# Side-chain replacements in a nanobody against prefoldin subunit alpha

A surface that mixes charged and greasy groups poses a chemical problem: a binder must cover the nonpolar patches while giving partners to any polar groups it buries. The target here, prefoldin subunit alpha from a Nitrosopumilales archaeon, presented such a surface, with acidic and aliphatic helical residues beside a short strand. All structures and binding outcomes below were computed from models of the complex, and none was measured.

Target sequence: MAEYMKEQLQQLEEQKVRAKETLEDIEKTISEIKLSTGYKIHVMLERNGLNGIQKIQPKHDGTHVVFKGNELNSEMLERFRRFKLERLYTESGSLVAVFE

Starting nanobody: DVQLVESGGGLVHPGGSLRLSCAASGRTSSVKNMGWFRQAPGKDREFVAAINLNGGSTYYADSVQGRFTISRDNDKNSVYLQMNSLKPEDTAVYYCAARNAKLFTRNEYLYFYWGRGTQVTVSS

This is the structural model for those sequences.
Amino acid sequence: MAEYMKEQLQQLEEQKVRAKETLEDIEKTISEIKLSTGYKIHVMLERNGLNGIQKIQPKHDGTHVVFKGNELNSEMLERFRRFKLERLYTESGSLVAVFE
Amino acid sequence: DVQLVESGGGLVHPGGSLRLSCAASGRTSSVKNMGWFRQAPGKDREFVAAINLNGGSTYYADSVQGRFTISRDNDKNSVYLQMNSLKPEDTAVYYCAARNAKLFTRNEYLYFYWGRGTQVTVSS
């Protein structure tokens, strides 16, 4: 009886350790997302009701923001001012902005 | 911080094989997980395979399971993708990607380090 209970406690302690490791991975991932340029742009778009963006993609040279069209209006220019624009180009008829 | 460089792409016939390599450099000690994504013309970038660098466990997309094998060489800070039984549908630019967490994910937005990609073309 007592030996069976000791075995159960050991198994539960091992499960607890694995759960803590998983939690640490999740917390690290959350922190990295919140610091990312892509997430900050997403939050800014939501807060300002902007929906002219097709996708936001991480790539080797920065965060690529693909616009639905090939034009960038003055409101978007103002909202993107806080982000460090590295490059702006057109691909397949869509405007693409690359941020640091 | 972390730089990833892919190599090994090329042109092969259907049924052929290629081996892609990804060398990591810079502050690699924090990297826990590396993988491969691919993007065909006109399509979204999609997950292919990933490997945990510590324990060597692997995770594959259904479309490549059994045909592709991901492996690592921690001494060279490198990850490899052996691609067998290649199909025209495998034609894409293949990107190496890395993340600082152990949990596997197919979500490209959770990978923060990326290579420039290497072209793989499977054609008769």

Numbering is sequential along each chain and follows no antibody scheme. The nanobody initially laid its CDR3 loop along the target helix from Asp25 to Ile33 and against the strand at Ile56 to Pro58. Its framework residues Arg45, Trp114 and Arg116 covered target Gln57 through His60. Every replacement was made in the nanobody, on the running best.

## Round 1: Tyr111→Thr

The Tyr111→Thr variant's affinity was estimated to be lower than that of the running best, the starting design. Tyr111, in CDR3, had only grazed target Pro58, and the variant could not be placed reliably on the target. So little contact did not explain the loss, though the ring may have supported the loop's shape.

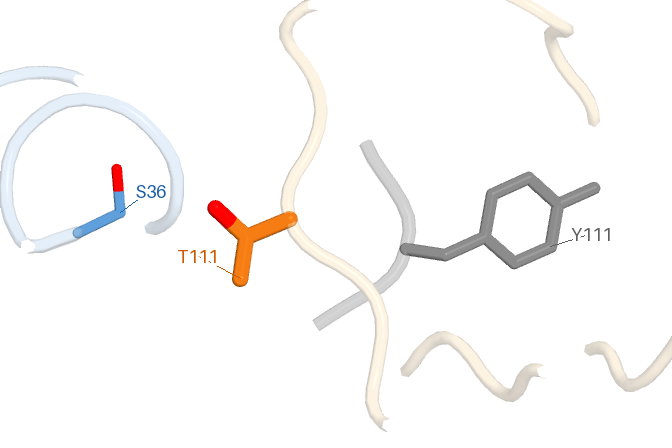
Tyr111→Thr overlaid on the earlier pose near target Ser36, with the old side chain gray, the new one orange and target residues blue. Throughout, dashed lines are the polar contacts of just the one model drawn; a bond that most other predictions lack is treated as absent in the text.

## Round 2: Asn100→Ser

After Asn100→Ser, the nanobody was predicted to bind much as before. This CDR3 asparagine had packed on target Glu32 and hydrogen-bonded to it. Serine kept the bond without the packing, and a like-charge approach between nanobody Lys32 and target Lys28 disappeared. A small hydrogen-bond donor appeared sufficient, but Asn100 was retained.

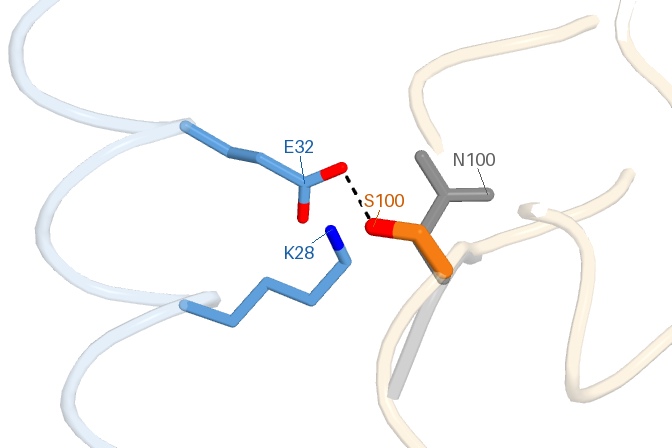
Asn100→Ser with target Lys28 and Glu32.

## Round 3: Glu108→Ile

Glu108→Ile probably loosened binding in the model. The CDR3 glutamate had only brushed target Gln57 and Pro58, and the variant's position was uncertain. The contacts gave no explanation, although a β-branched, nonpolar residue might have suited the loop poorly.

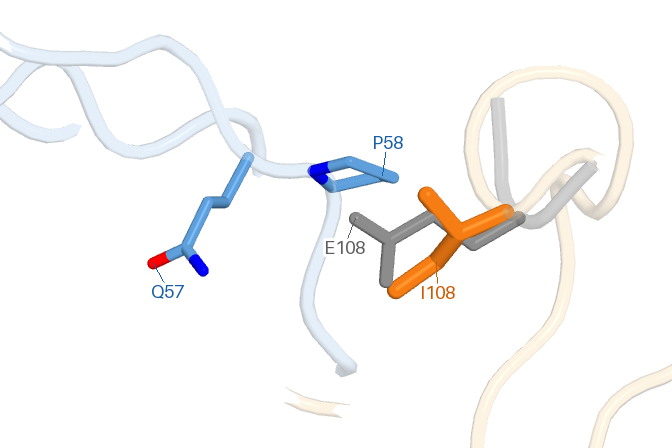
Glu108→Ile with target Gln57 and Pro58.

## Round 4: Lys102→Glu

The Lys102→Glu variant was predicted to bind worse. Lys102, in CDR3, had rested on target Asp25 and hydrogen-bonded to it through the backbone. The variant gave no dependable model of the complex, plausibly because a carboxylate beside Asp25 was repelled.

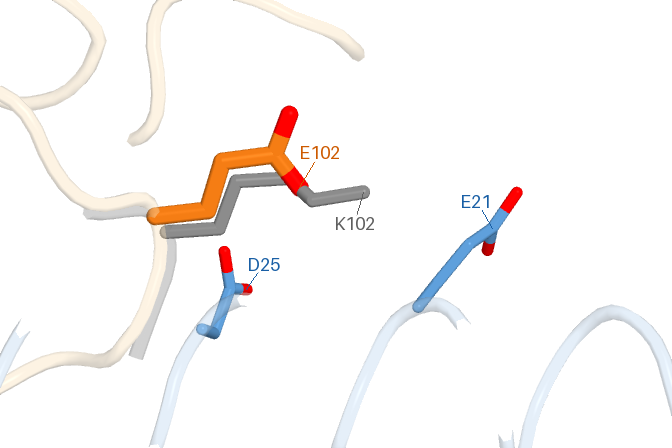
Lys102→Glu with target Glu21 and Asp25.

## Round 5: Tyr111→Glu

Of the running best and the Tyr111→Glu variant, the better predicted binder was the running best. Again no binding mode was well defined. Both a neutral and an acidic replacement had now fared worse, pointing to loss of the tyrosine itself more than to charge.

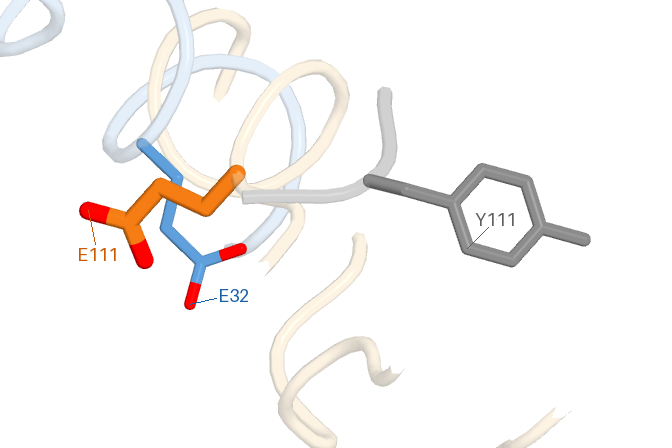
Tyr111→Glu overlaid on the earlier pose near target Glu32.

## Round 6: Glu108→Leu/Tyr109→Met/Tyr111→Asn

The affinity of the Glu108→Leu/Tyr109→Met/Tyr111→Asn variant was estimated to fall below that of the running best. Tyr109, in CDR3, had packed along target Ile56, Gln57 and Pro58 and hydrogen-bonded to the Ile56 backbone. The variant's placement was unreliable. Losing that ring could have been costly, but the effect was inseparable from the other two replacements.

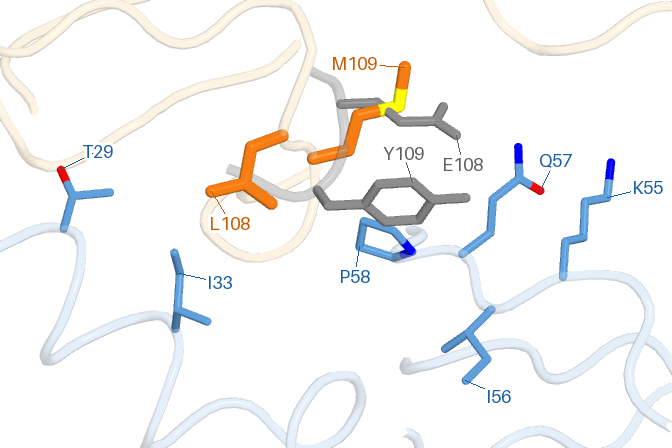
Glu108→Leu and Tyr109→Met overlaid on the earlier pose, with target Thr29, Ile33 and Lys55 through Pro58.

## Round 7: Arg99→Trp/Tyr111→Asn/Phe112→Tyr

After Arg99→Trp/Tyr111→Asn/Phe112→Tyr, the nanobody was expected to bind more loosely. In CDR3, Arg99 had hydrogen-bonded to target Thr29, while Phe112 had lain against Glu32, Ile33 and Ser36. No trustworthy pose emerged. Tryptophan placed neutral bulk beside an acidic helix, but its share of the loss was unknown.

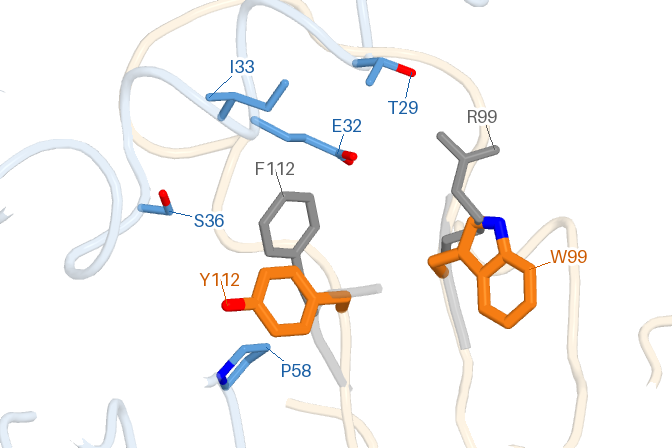
Arg99→Trp and Phe112→Tyr overlaid on the earlier pose, with target Thr29, Glu32, Ile33, Ser36 and Pro58.

## Round 8: Lys102→Asn

Lys102→Asn left predicted binding about level with the running best. Asparagine kept the backbone hydrogen bond to target Asp25 and exchanged lysine's packing for a side-chain hydrogen bond. Positive charge therefore seemed dispensable here. The starting design remained the running best.

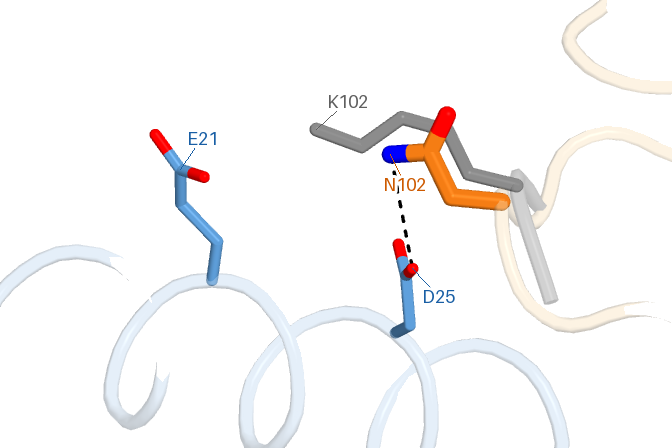
Lys102→Asn with target Glu21 and Asp25.

## Round 9: Gly55→Asp/Tyr109→Phe/Leu110→Ser

The Gly55→Asp/Tyr109→Phe/Leu110→Ser variant was predicted to bind better, and it became the running best. Position 55, in CDR2, made no stable contact before or after. Phe109, lacking the hydroxyl, lost the hydrogen bond to target Ile56 and packed on Gly38, Ile56 and Pro58, a largely nonpolar surface suited to a plain ring. In CDR3, Leu110 had covered target Thr29 and Ile33, whereas serine touched only Ile33.

Elsewhere, nanobody Arg99 gained a salt bridge with target Glu32, framework Gln39 a hydrogen bond to Gln57, and Glu108 packing on Pro58. Nanobody Leu103 stopped packing on Asp25, and Lys32 no longer approached target Lys28. The loop appeared to have resettled, but no single replacement could be credited.

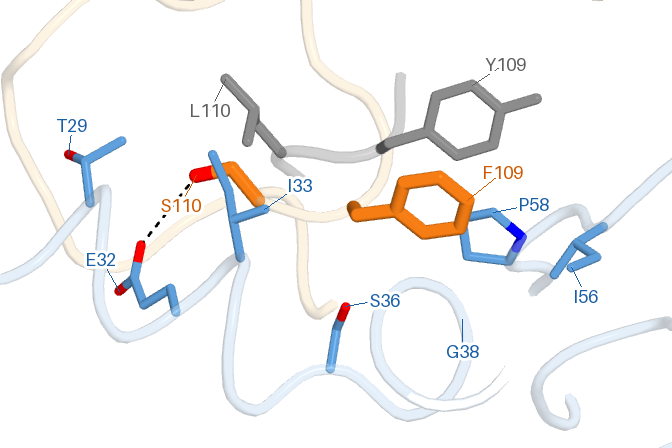
Tyr109→Phe and Leu110→Ser with target Thr29, Glu32, Ile33, Gly38, Ile56 and Pro58.

## Round 10: Leu103→Val/Phe109→Thr/Phe112→Asn

Between the running best and the Leu103→Val/Phe109→Thr/Phe112→Asn variant, the prediction favored the running best by a wide margin. Leu103, in CDR3, had packed on target Ile26 and Thr29, with a backbone hydrogen bond to Asp25. Phe109 had covered the patch around Ile56, and Phe112 had rested on Glu32. The variant could not be positioned with confidence, perhaps because all three side chains had shrunk and two had become polar.

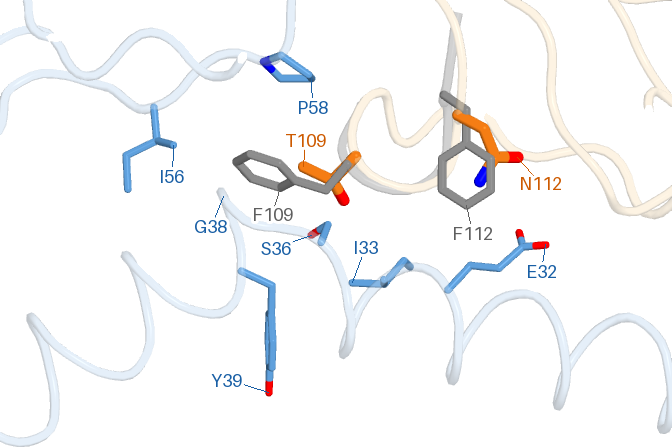
Phe109→Thr and Phe112→Asn with target Glu32, Ile33, Gly38, Ile56 and Pro58.

## Round 11: Lys102→Arg

The Lys102→Arg variant's estimated affinity was close to that of the running best. The backbone hydrogen bond to target Asp25 gave way to a glancing contact, and no salt bridge formed. This position seemed tolerant of neutral polar or basic side chains, and Lys102 was kept.

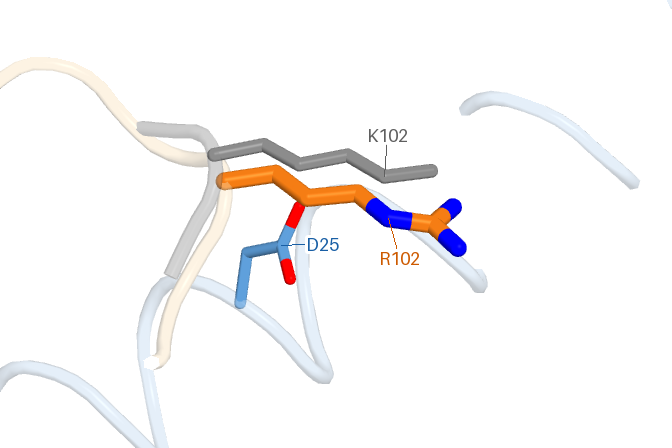
Lys102→Arg with target Asp25.

## Round 12: Ala101→Gly

After Ala101→Gly, the nanobody was predicted to bind more tightly, and the replacement was carried forward. The CDR3 alanine had packed on target Lys28, whereas glycine only skimmed Glu32. Nanobody Leu103 regained packing on Asp25, but hydrogen bonds were lost from Arg99 to Thr29, from the Asn100 backbone to Lys28, and from the Lys102 backbone to Asp25. These contacts did not account for the gain; glycine may have allowed a less strained loop.

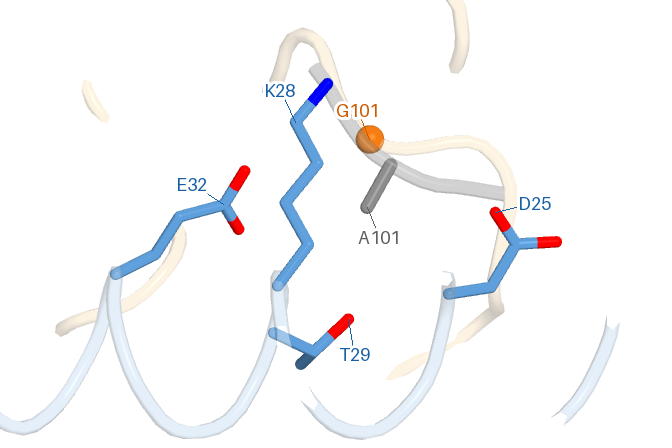
Ala101→Gly with target Asp25, Lys28, Thr29 and Glu32.

## Round 13: Arg99→Gln/Leu103→Arg/Glu108→Asn

Arg99→Gln/Leu103→Arg/Glu108→Asn probably made binding far looser in the model. Arg99 had paired with target Glu32, Leu103 had packed on Asp25 and Ile26, and Glu108 on Pro58. The variant's arrangement on the target was unresolved. Neutralizing the salt bridge and putting a charge against Ile26 were both plausible causes.

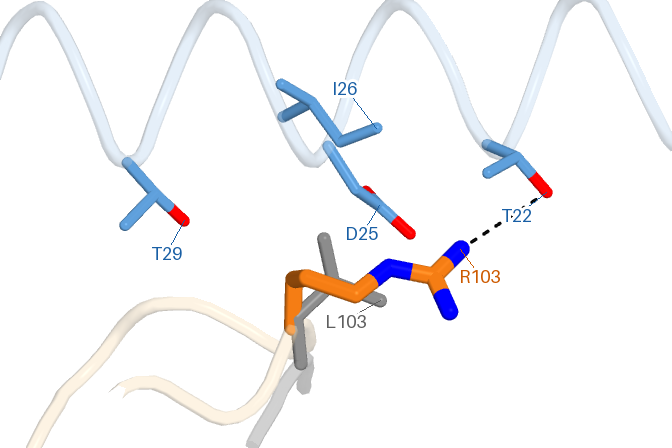
Leu103→Arg with target Thr22, Asp25, Ile26 and Thr29.

## Round 14: Leu103→Val

The Leu103→Val variant was predicted to bind better and became the running best. Valine kept the packing on target Asp25 and Ile26 and restored a backbone hydrogen bond to Asp25. The nanobody's Lys102 backbone also bonded to Asp25 again, and Arg99 hydrogen-bonded to and packed on Thr29. The shorter side chain may have let the loop sit closer to the helix. This suggested that the loss in round 10 came from the phenylalanine replacements, although that variant still had Ala101.

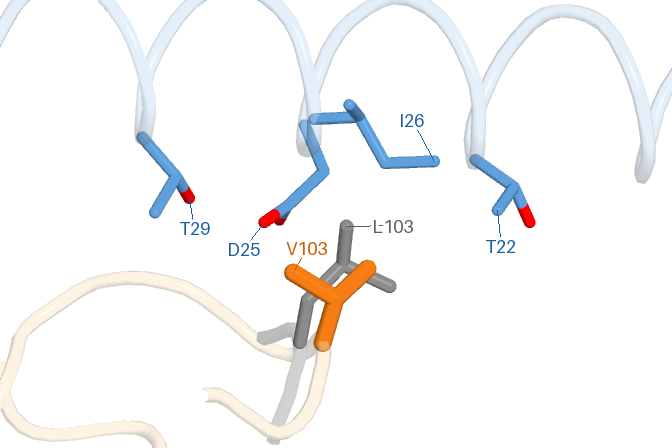
Leu103→Val with target Thr22, Asp25, Ile26 and Thr29.

## Round 15: Asn107→Thr

Of the running best and the Asn107→Thr variant, the running best was the better binder by prediction. Asn107, in CDR3, had packed on target Ile33, which threonine scarcely reached. Nanobody Arg99 lost its Glu32 salt bridge and Thr29 packing, and Phe109 lost a contact with target His42. Branching at this position may have shifted the loop.

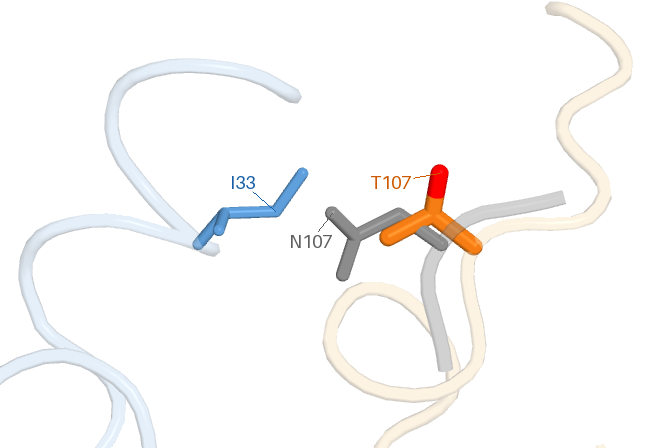
Asn107→Thr with target Ile33.

## Round 16: Arg99→Gly

The Arg99→Gly variant's affinity was estimated to be far lower than that of the running best. Arginine had packed on and hydrogen-bonded to target Thr29 while pairing with Glu32; glycine made no lasting contact. Nanobody Phe109 also left target His42, while Lys102 gained packing on Asp25. This single replacement marked Arg99 as a likely anchor, in line with rounds 7 and 13.

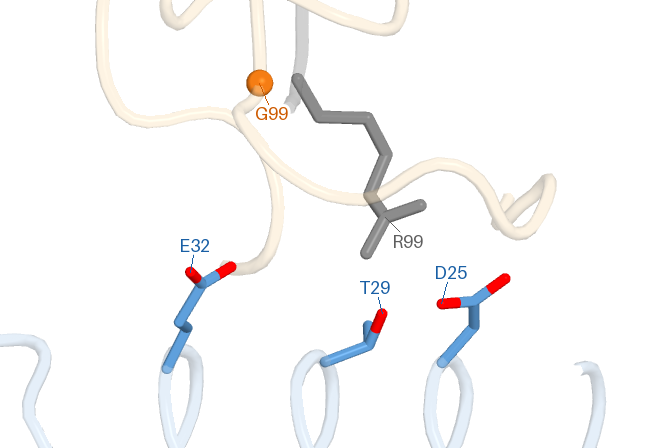
Arg99→Gly with target Asp25, Thr29 and Glu32.

## The final design

The best design overall came from round 14 and carried Gly55→Asp/Ala101→Gly/Leu103→Val/Tyr109→Phe/Leu110→Ser. It was predicted to bind far better than the start, with moderate confidence in the modeled interface.

Final sequence: DVQLVESGGGLVHPGGSLRLSCAASGRTSSVKNMGWFRQAPGKDREFVAAINLNDGSTYYADSVQGRFTISRDNDKNSVYLQMNSLKPEDTAVYYCAARNGKVFTRNEFSYFYWGRGTQVTVSS

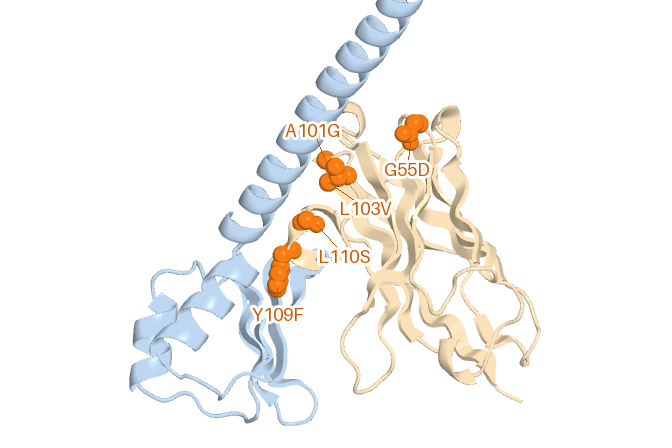
The whole final complex, with the target pale blue, the nanobody pale orange and side chains that differ from the start as orange spheres.

## What the target wants from a binder

Along the helix, the predictions favored arginine at nanobody position 99, long enough to reach target Thr29 and charged to pair with Glu32. They also favored glycine at 101 and a compact aliphatic residue at 103 against target Ile26, with the backbone at 102 and 103 bonding to Asp25. Target Ile33 was met by Asn107 and Ser110.

Toward the strand, the favored designs laid an aromatic ring at 109 over target Gly38, His42, Ile56 and Pro58, although phenylalanine's advantage over tyrosine was never isolated. Framework Gln39 and Arg45 supplied hydrogen bonds at target Gln57 and Pro58, while Trp114 covered Pro58 through His60 and Arg116 rested on His60. These framework residues were never varied.

Position 100 tolerated serine, and 102 tolerated asparagine or arginine. The predictions disfavored removing Arg99, placing an acid at 102, and introducing threonine at 107 or isoleucine at 108. They also favored keeping Tyr111 despite its minimal contact and, on evidence from combined replacements only, the rings at 109 and 112.